# Shaping a minibinder for a DUF2867 protein surface

A phenylalanine, its aromatic ring carried on a short helix, marks the binding site on this DUF2867 domain-containing protein from Streptomyces alkaliterrae. Its partner is an 89-residue minibinder.

Target sequence: MDVFALDSPAPVDGSPERWARVVLEESAGFGGQFVWRVLLGLRLRWRKTPTHVAGWRIAARGDGWIELAARSPLLSGHLLVRAQGRELSLTTALHYRRRLGARIWSRLSATHRRAAPTLLRQAYEAERARGAAGRG

Starting binder: MLRFYHNNADFQLSDDDDDEEDIREFMAPFSNLYRGVREEKRSGDDISREELLKIVIEEIRKFMKNNGITSDPNVEELAKLFVEVLLIL

Co-folded model of the target and the binder:
Amino acid sequence: MDVFALDSPAPVDGSPERWARVVLEESAGFGGQFVWRVLLGLRLRWRKTPTHVAGWRIAARGDGWIELAARSPLLSGHLLVRAQGRELSLTTALHYRRRLGARIWSRLSATHRRAAPTLLRQAYEAERARGAAGRG
Amino acid sequence: MLRFYHNNADFQLSDDDDDEEDIREFMAPFSNLYRGVREEKRSGDDISREELLKIVIEEIRKFMKNNGITSDPNVEELAKLFVEVLLIL
């Protein structure tokens, strides 16, 4: 389980679902979709729907957080986005169904640990820019 | 530490979705590459890592072009990751 958090000088305003879309649809972009769909084999929804974020199924919601889930033949994944107080965070948790799933993730996890802080910062800065422009 | 909500190992339950055609279309460009490398490894044939990387880069760029995605400066990085995954399959 990997947890990445950004502390903001101001409250992190907005729903956790909105933040999840900014992080996972906008900031992660094509690179994120490629890793999830091709390298991990996750079966993600292609169309944008209110029940999915970046193709991940919304599994649960709570005060200041949203949980997403997806599966492949080799593993299942869960993403938890928390937007509460002055914190924006992303938690990644994987469950391996086969040893091959663990081997694939071992090749990818270092890249994930390097990229995740940048994704959060980019999402935060994008939303700040929208708020400053009067959109948001 | 892994956190997990595992009730059922069956991945095909999500394949009942009305959008199966969209999933098949998006994934189709790589399914043959995926299968071909697995068959080559099973038969004992060696494939050059360098040659596989060239093939994978071209397939990623073809996929991006066919889907209206402009060039991504990270294509070579994604291709290197894809090669690593393909070789352990």
């Amino acid at each position: 389980m990997d947890v990445f958090a950004l502390d903001s000088p101001a409250p992190v305003d907005g729903s956790p679902e909105r933040w999840a879309r900014v992080v996972l649809e906008e900031s992660a972009g094509f690179g994120g979709q490629f890793v999830w769909r091709v390298l991990l084999g996750l079966r993600l929804r292609w169309r944008k729907t209110p029940t999915h974020v970046a193709g991940w199924r919304i599994a649960a919601r709570g005060d200041g957080w949203i949980e997403l889930a997806a599966r492949s033949p080799l593993l299942s994944g869960h993403l938890l986005v928390r937007a509460q107080g002055r914190e924006l965070s992303l938690t990644t948790a994987l469950h391996y169904r086969r040893r091959l799933g663990a081997r694939i993730w071992s090749r990818l996890s270092a890249t994930h640990r390097r990229a995740a802080p940048t994704l959060l910062r980019q999402a935060y800065e994008a939303e700040r820019a929208r708020g400053a422009a009067g959109r948001g | 530490m892994l956190r997990f909500y595992h009730n059922n190992a069956d991945f095909q339950l999500s394949d009942d979705d009305d959008d199966e055609e969209d999933i098949r279309e998006f994934m189709a460009p790589f399914s043959n590459l995926y299968r071909g490398v697995r068959e080559e490894k099973r038969s004992g044939d060696d494939i050059s890592r360098e040659e596989l990387l060239k093939i994978v880069i071209e397939e990623i760029r073809k996929f991006m072009k066919n889907n209206g995605i402009t060039s991504d400066p990270n294509v070579e990085e994604l291709a290197k990751l894809f090669v690593e995954v393909l070789l352990i399959l």

Every structure and outcome here is computed rather than measured. Initially, binder helices 4 and 5 and nearby loops meet the target around that phenylalanine, Phe34, and along the helix bearing Ile104. All mutations are in the binder, and each variant is built from and compared with the working design, the best so far.

## Variant 1: p.Glu40Ile

Q: If p.Glu40Ile is the only change, does predicted binding stay the same?

A: No, it rises sharply. Neither residue at this helix 3 position keeps contact with the target, but the pose shifts and the backbone of binder Ile88 gains a hydrogen bond to target Arg103. The benefit appears indirect, perhaps arising within the binder's fold. The mutation is carried forward.

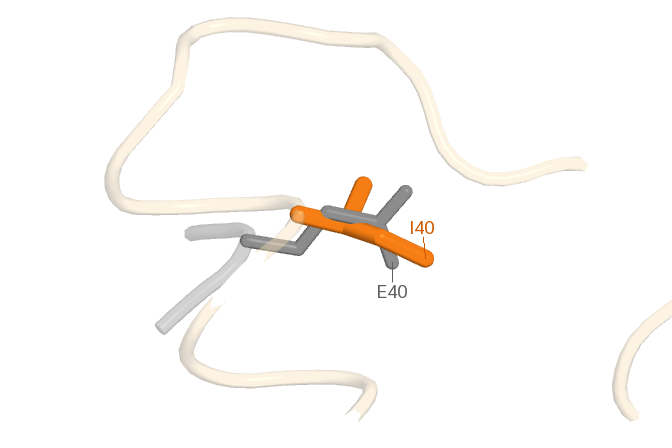
Close-up of p.Glu40Ile, with the old side chain gray and the new one orange; target residues, blue in these views, are too distant to appear. The close-ups each come from a single predicted structure, whose polar contacts are dashed; the text follows the consensus of the predictions, so the two can differ.

## Variant 2: p.Ile88Leu

Q: Is there any predicted binding penalty from p.Ile88Leu?

A: None to speak of, and no bonus either. On helix 5, leucine still touches target Arg103, Ile104 and Arg107, but the backbone hydrogen bond disappears. A new salt bridge from binder Arg3 to target Asp7 may compensate. Ile88 stays.

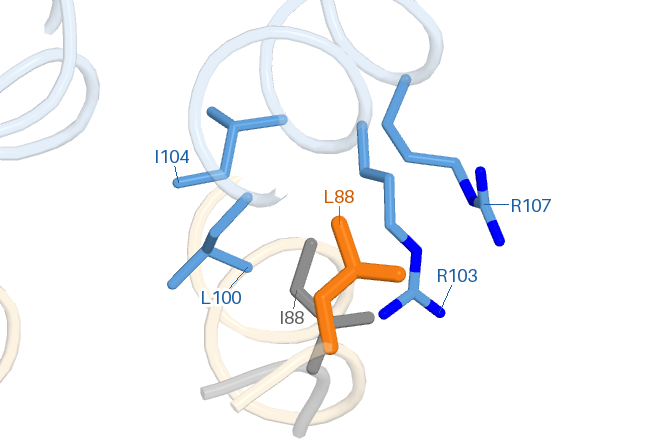
p.Ile88Leu beside target Leu100, Arg103, Ile104 and Arg107.

## Variant 3: p.Glu77Arg

Q: Is p.Glu77Arg predicted to be beneficial, detrimental or neutral?

A: Detrimental. Glu77, on helix 5, forms a salt bridge with target Arg114, whereas arginine only grazes target Thr111. Putting a positive charge near another probably accounts for the loss. Glu77 stays.

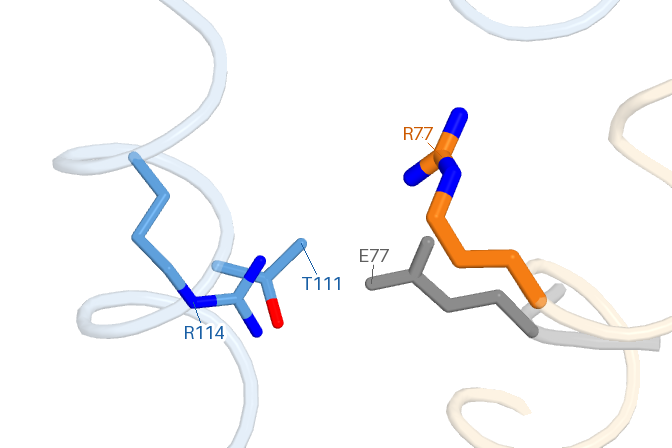
p.Glu77Arg beside target Thr111 and Arg114.

## Variant 4: p.Val85Leu

Q: Does p.Val85Leu enhance modelled binding?

A: No, it reduces it. Both side chains reach from helix 5 to target Leu39 and Ile104, so the contacts alone do not explain this. The longer leucine may crowd a space that fits valine, which is kept.

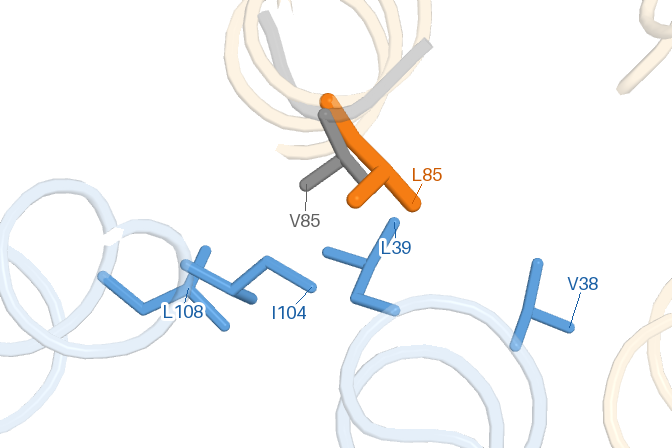
p.Val85Leu among target Val38, Leu39, Ile104 and Leu108.

## Variant 5: p.Phe82Pro

Q: What is the predicted binding consequence of p.Phe82Pro?

A: Greatly reduced binding. Phe82 lies against target Phe34, Val38 and Leu39, while the variant cannot be placed reliably on the target. Proline removes the ring and, lacking a backbone NH, probably disrupts helix 5 too. Phe82 stays.

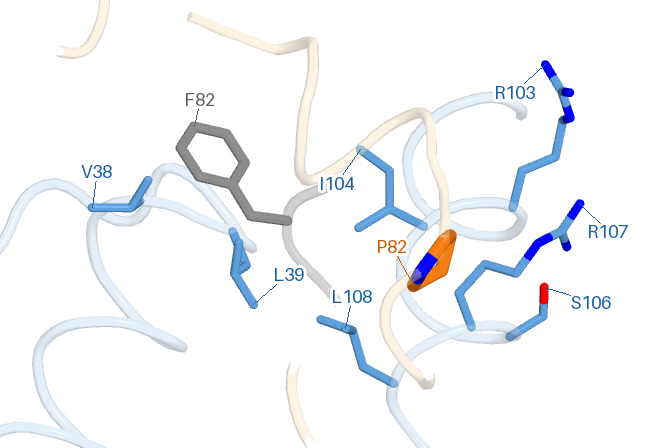
p.Phe82Pro laid onto the earlier pose, with target residues including Val38, Leu39 and Ile104.

## Variant 6: p.Ile88Phe

Q: With p.Ile88Phe as the only difference, does predicted binding hold steady?

A: No, it falls steeply. Phenylalanine still meets target Arg103 and Arg107, but loses isoleucine's contact with Ile104 and the backbone hydrogen bond. The rigid ring seems too bulky to settle here. Ile88 stays.

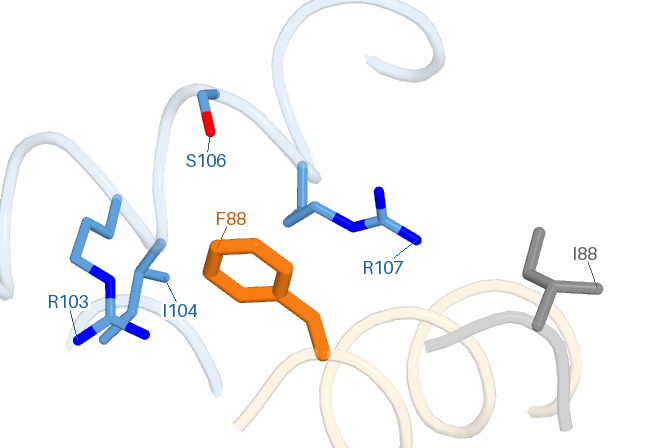
p.Ile88Phe with target Arg103, Ile104 and Arg107, the old binder laid onto the new pose.

## Variant 7: p.Leu81Met

Q: Does p.Leu81Met carry a predicted binding penalty?

A: No, nor a clear bonus. On helix 5, methionine keeps leucine's contacts with target Leu108 and Thr111 and trades Leu39 for Val35. Elsewhere, binder Ile88 loses its hydrogen bond and binder Arg3 pairs with target Glu87. A flexible hydrophobic chain seems an adequate substitute, but Leu81 stays.

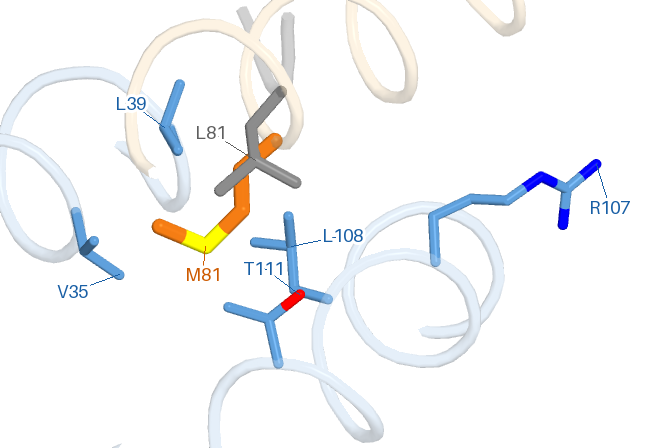
p.Leu81Met among target Val35, Leu39, Leu108 and Thr111.

## Variant 8: p.Glu84Tyr

Q: Which label fits the prediction for p.Glu84Tyr: beneficial, detrimental or neutral?

A: Neutral. The salt bridge from helix 5 to target Arg107 gives way to tyrosine resting against that arginine, a common pairing for aromatic rings. Binder Asp18 gains a hydrogen bond to the backbone of target Leu100, while binder Ile88 loses its own and packing around target Phe34 thins. These changes may cancel. Glu84 stays.

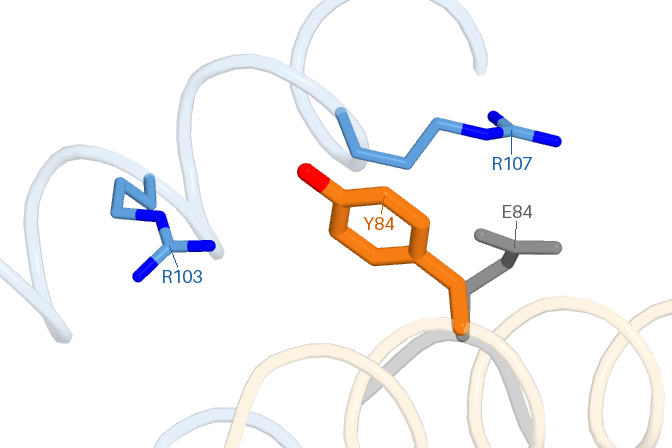
p.Glu84Tyr beside target Arg103 and Arg107.

## Variant 9: p.Leu13Phe and p.Ala28Gly

Q: Do p.Leu13Phe and p.Ala28Gly together enhance predicted binding?

A: Yes, they do. Neither loop position holds a target contact before or after. In the shifted pose, however, binder Asp19 forms a salt bridge with target Arg98 and touches Leu100, while binder Asp22 meets target Pro73. The pair may help seat helix 2, though neither mutation can be credited alone. Both are carried forward.

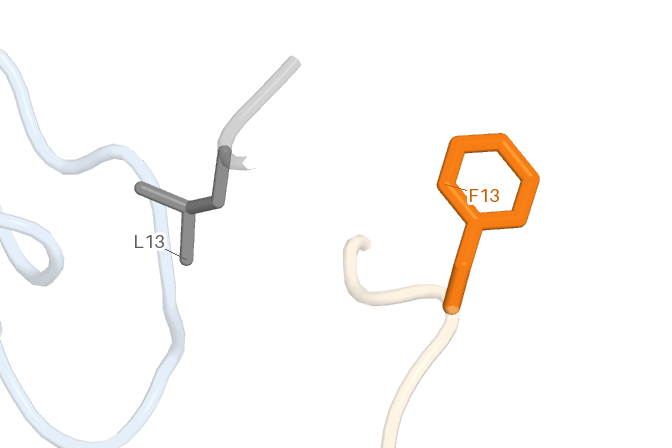
p.Leu13Phe, the old binder laid onto the new pose, with no target residue near enough to draw.

## Variant 10: p.Asn66Arg and p.Glu77Leu

Q: How do p.Asn66Arg and p.Glu77Leu affect computed binding?

A: It is essentially unaltered. Position 66, on helix 4, has no lasting target contact either way. Leu77 gives up the salt bridge to target Arg114 and leans on Thr111. That bridge thus looks dispensable, suggesting that Arg77 suffers from its charge, although the second mutation clouds the comparison. Neither is kept.

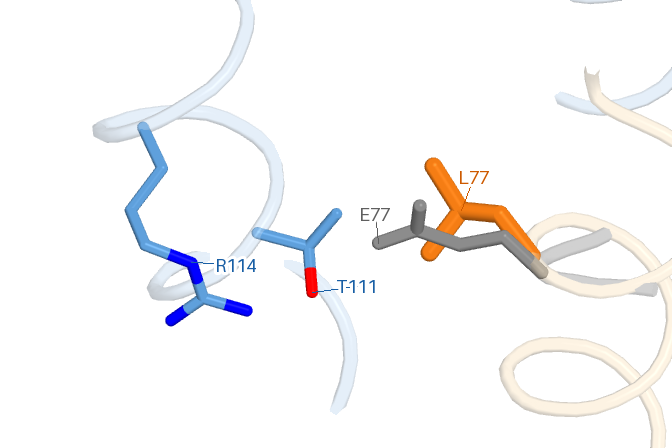
p.Glu77Leu beside target Thr111 and Arg114.

## Variant 11: p.Asp19Gln

Q: If p.Asp19Gln is the sole change, is predicted binding the same?

A: No, it increases. Glutamine, on helix 2, gives up aspartate's salt bridge but lies against both target Arg98 and Leu100. Binder Phe26 also gains target Pro73, while binder Glu77 loses its bridge to target Arg114. A longer, neutral side chain may suit this partly hydrophobic spot. The mutation is carried forward.

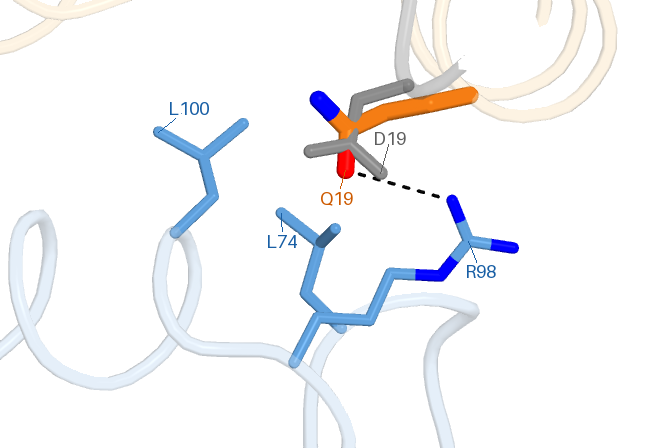
p.Asp19Gln beside target Leu74, Arg98 and Leu100.

## Variant 12: p.Phe26Trp

Q: Is a binding penalty expected from p.Phe26Trp?

A: Yes. Phe26, on helix 2, touches target Val38, Gly41, Pro73 and Leu74. Tryptophan keeps Pro73 and Leu74, reaches Leu100 and Ile104, and hydrogen-bonds to the Leu39 backbone, but leaves Val38 and Gly41. Binder Gln19, Phe82 and Leu89 all lose contacts, so the larger ring may unseat its neighbours. Phe26 stays.

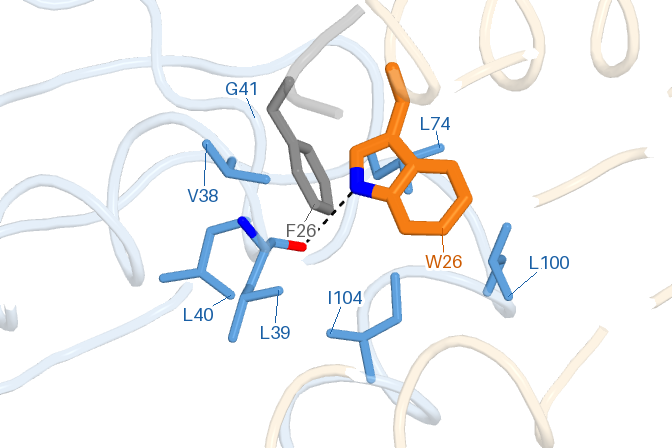
p.Phe26Trp with target residues including Val38, Leu39, Leu74 and Ile104, the old binder laid onto the new pose.

## Variant 13: p.Ile88Leu

Q: In the current working design, is p.Ile88Leu predicted to be beneficial, detrimental or neutral?

A: Detrimental. As before, leucine keeps target Arg103, Ile104 and Arg107 but forfeits the backbone hydrogen bond. This time binder Phe26 also slips off target Val38, and new salt bridges from binder Arg3 evidently fall short of compensating. A swap tolerated in one background can cost in another. Ile88 stays.

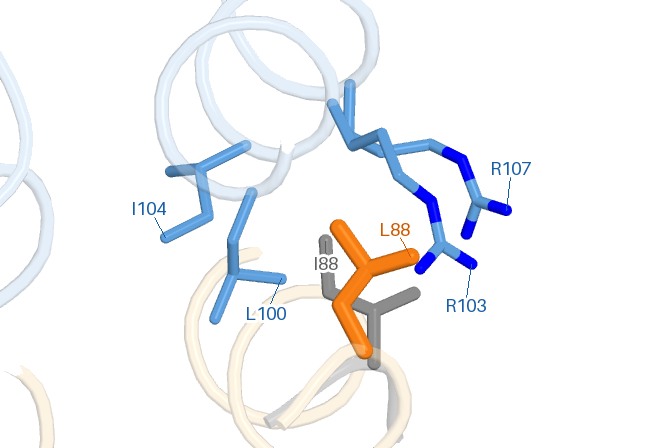
p.Ile88Leu near target Leu100, Arg103, Ile104 and Arg107.

## Variant 14: p.Phe82Ala

Q: Does p.Phe82Ala strengthen predicted binding?

A: No, it weakens it greatly. Alanine retains target Phe34 but cannot reach Val38 or Leu39, and binder Phe26 loses target Val38 and Pro73. Since alanine favors helices, this suggests that the ring itself matters, beyond any backbone damage from proline. Phe82 stays.

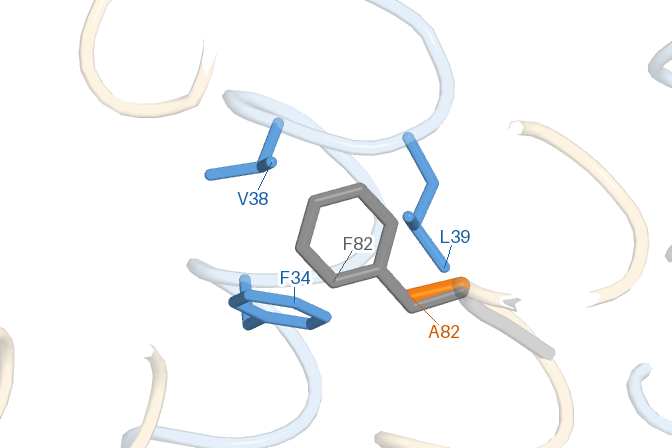
p.Phe82Ala facing target Phe34, Val38 and Leu39.

## Variant 15: p.Gln19Asp and p.Ser43Asn

Q: What do p.Gln19Asp and p.Ser43Asn mean for modelled binding?

A: A large reduction. The restored aspartate holds neither target Arg98 nor Leu100, and binder Phe26 loses target Pro73. Position 43, on helix 3, makes no stable target contact with either residue. Undoing the glutamine probably explains part of the drop, but Asn43 may add to it indirectly. Neither is kept.

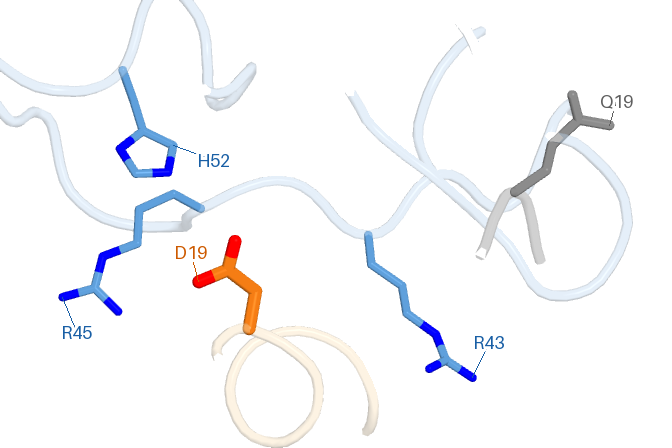
p.Gln19Asp with target Arg43, Arg45 and His52, the old binder laid onto the new pose.

## Variant 16: p.Met27Tyr

Q: If only p.Met27Tyr differs, does predicted binding remain the same?

A: No, it drops sharply. Both residues touch target Val38, but the rest of helix 2 loosens: binder Gln19, Asp22 and Phe26 lose target Leu100, Pro73 and Leu74, respectively. A stiff ring may displace the helix where flexible methionine fits. Met27 stays.

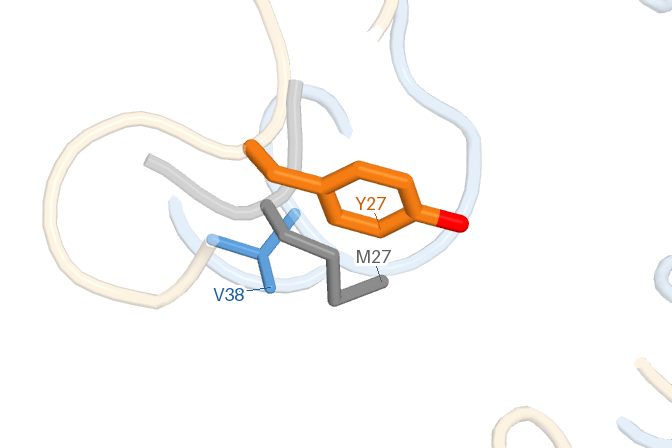
p.Met27Tyr beside target Val38.

## Variant 17: p.Phe26Trp and p.Met27Tyr

Q: Is there a predicted penalty from combining p.Phe26Trp and p.Met27Tyr?

A: Yes, a large one. Tyr27 still meets target Val38, while Trp26 keeps Leu74 and trades Val38, Gly41 and Pro73 for Leu39 and Ile104. Binder Gln19 and Leu89 lose target Leu100 and Ile104, respectively. Each mutation is unfavorable alone, and together they probably overfill this face of helix 2. Neither is kept.

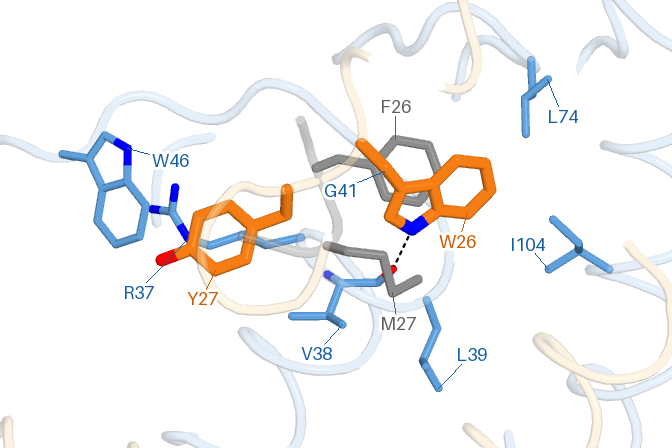
p.Phe26Trp and p.Met27Tyr with target residues including Val38, Leu39, Leu74 and Ile104.

## The final design

The best design is variant 11, carrying p.Leu13Phe, p.Asp19Gln, p.Ala28Gly and p.Glu40Ile. It has a confidently modelled interface and is predicted to bind far better than the starting binder.

Final binder: MLRFYHNNADFQFSDDDDQEEDIREFMGPFSNLYRGVREIKRSGDDISREELLKIVIEEIRKFMKNNGITSDPNVEELAKLFVEVLLIL

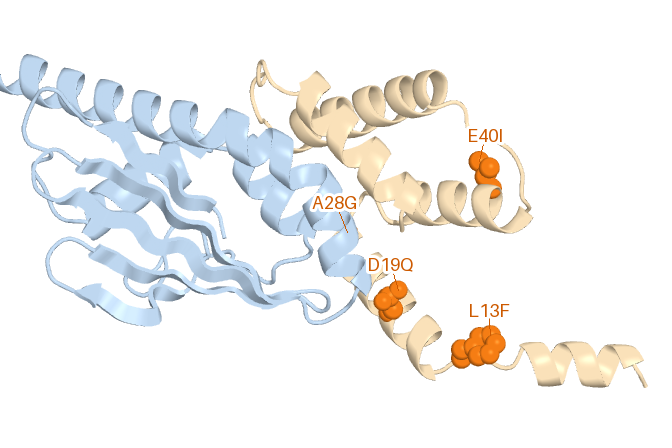
The final complex, with the target pale blue, the binder pale orange and side chains that differ from the start as orange spheres.

## What this target wants

The predictions favor a closely fitted hydrophobic surface. On binder helix 5, that means aromatic Phe82 against target Phe34, Val38 and Leu39, compact Val85 against target Leu39 and Ile104, and Ile88 beside target Ile104, with its backbone bonded to Arg103. Position 81 accepts leucine or methionine, and position 84 glutamate or tyrosine. Binder Phe30, Ile60, Phe63, Met64, Ile69 and Leu78 cover the patch around target Phe30 and Phe34, though none is varied here.

On binder helix 2, the models prefer glutamine at 19, phenylalanine at 26 and methionine at 27. Away from the contacts, they favor Ile40 and the Phe13 and Gly28 pair, apparently through indirect effects.

They disfavor extra bulk at binder positions 26, 27, 85 and 88, leucine at 88 once helix 2 is seated, alanine or proline at 82, and arginine at 77, near target Arg114.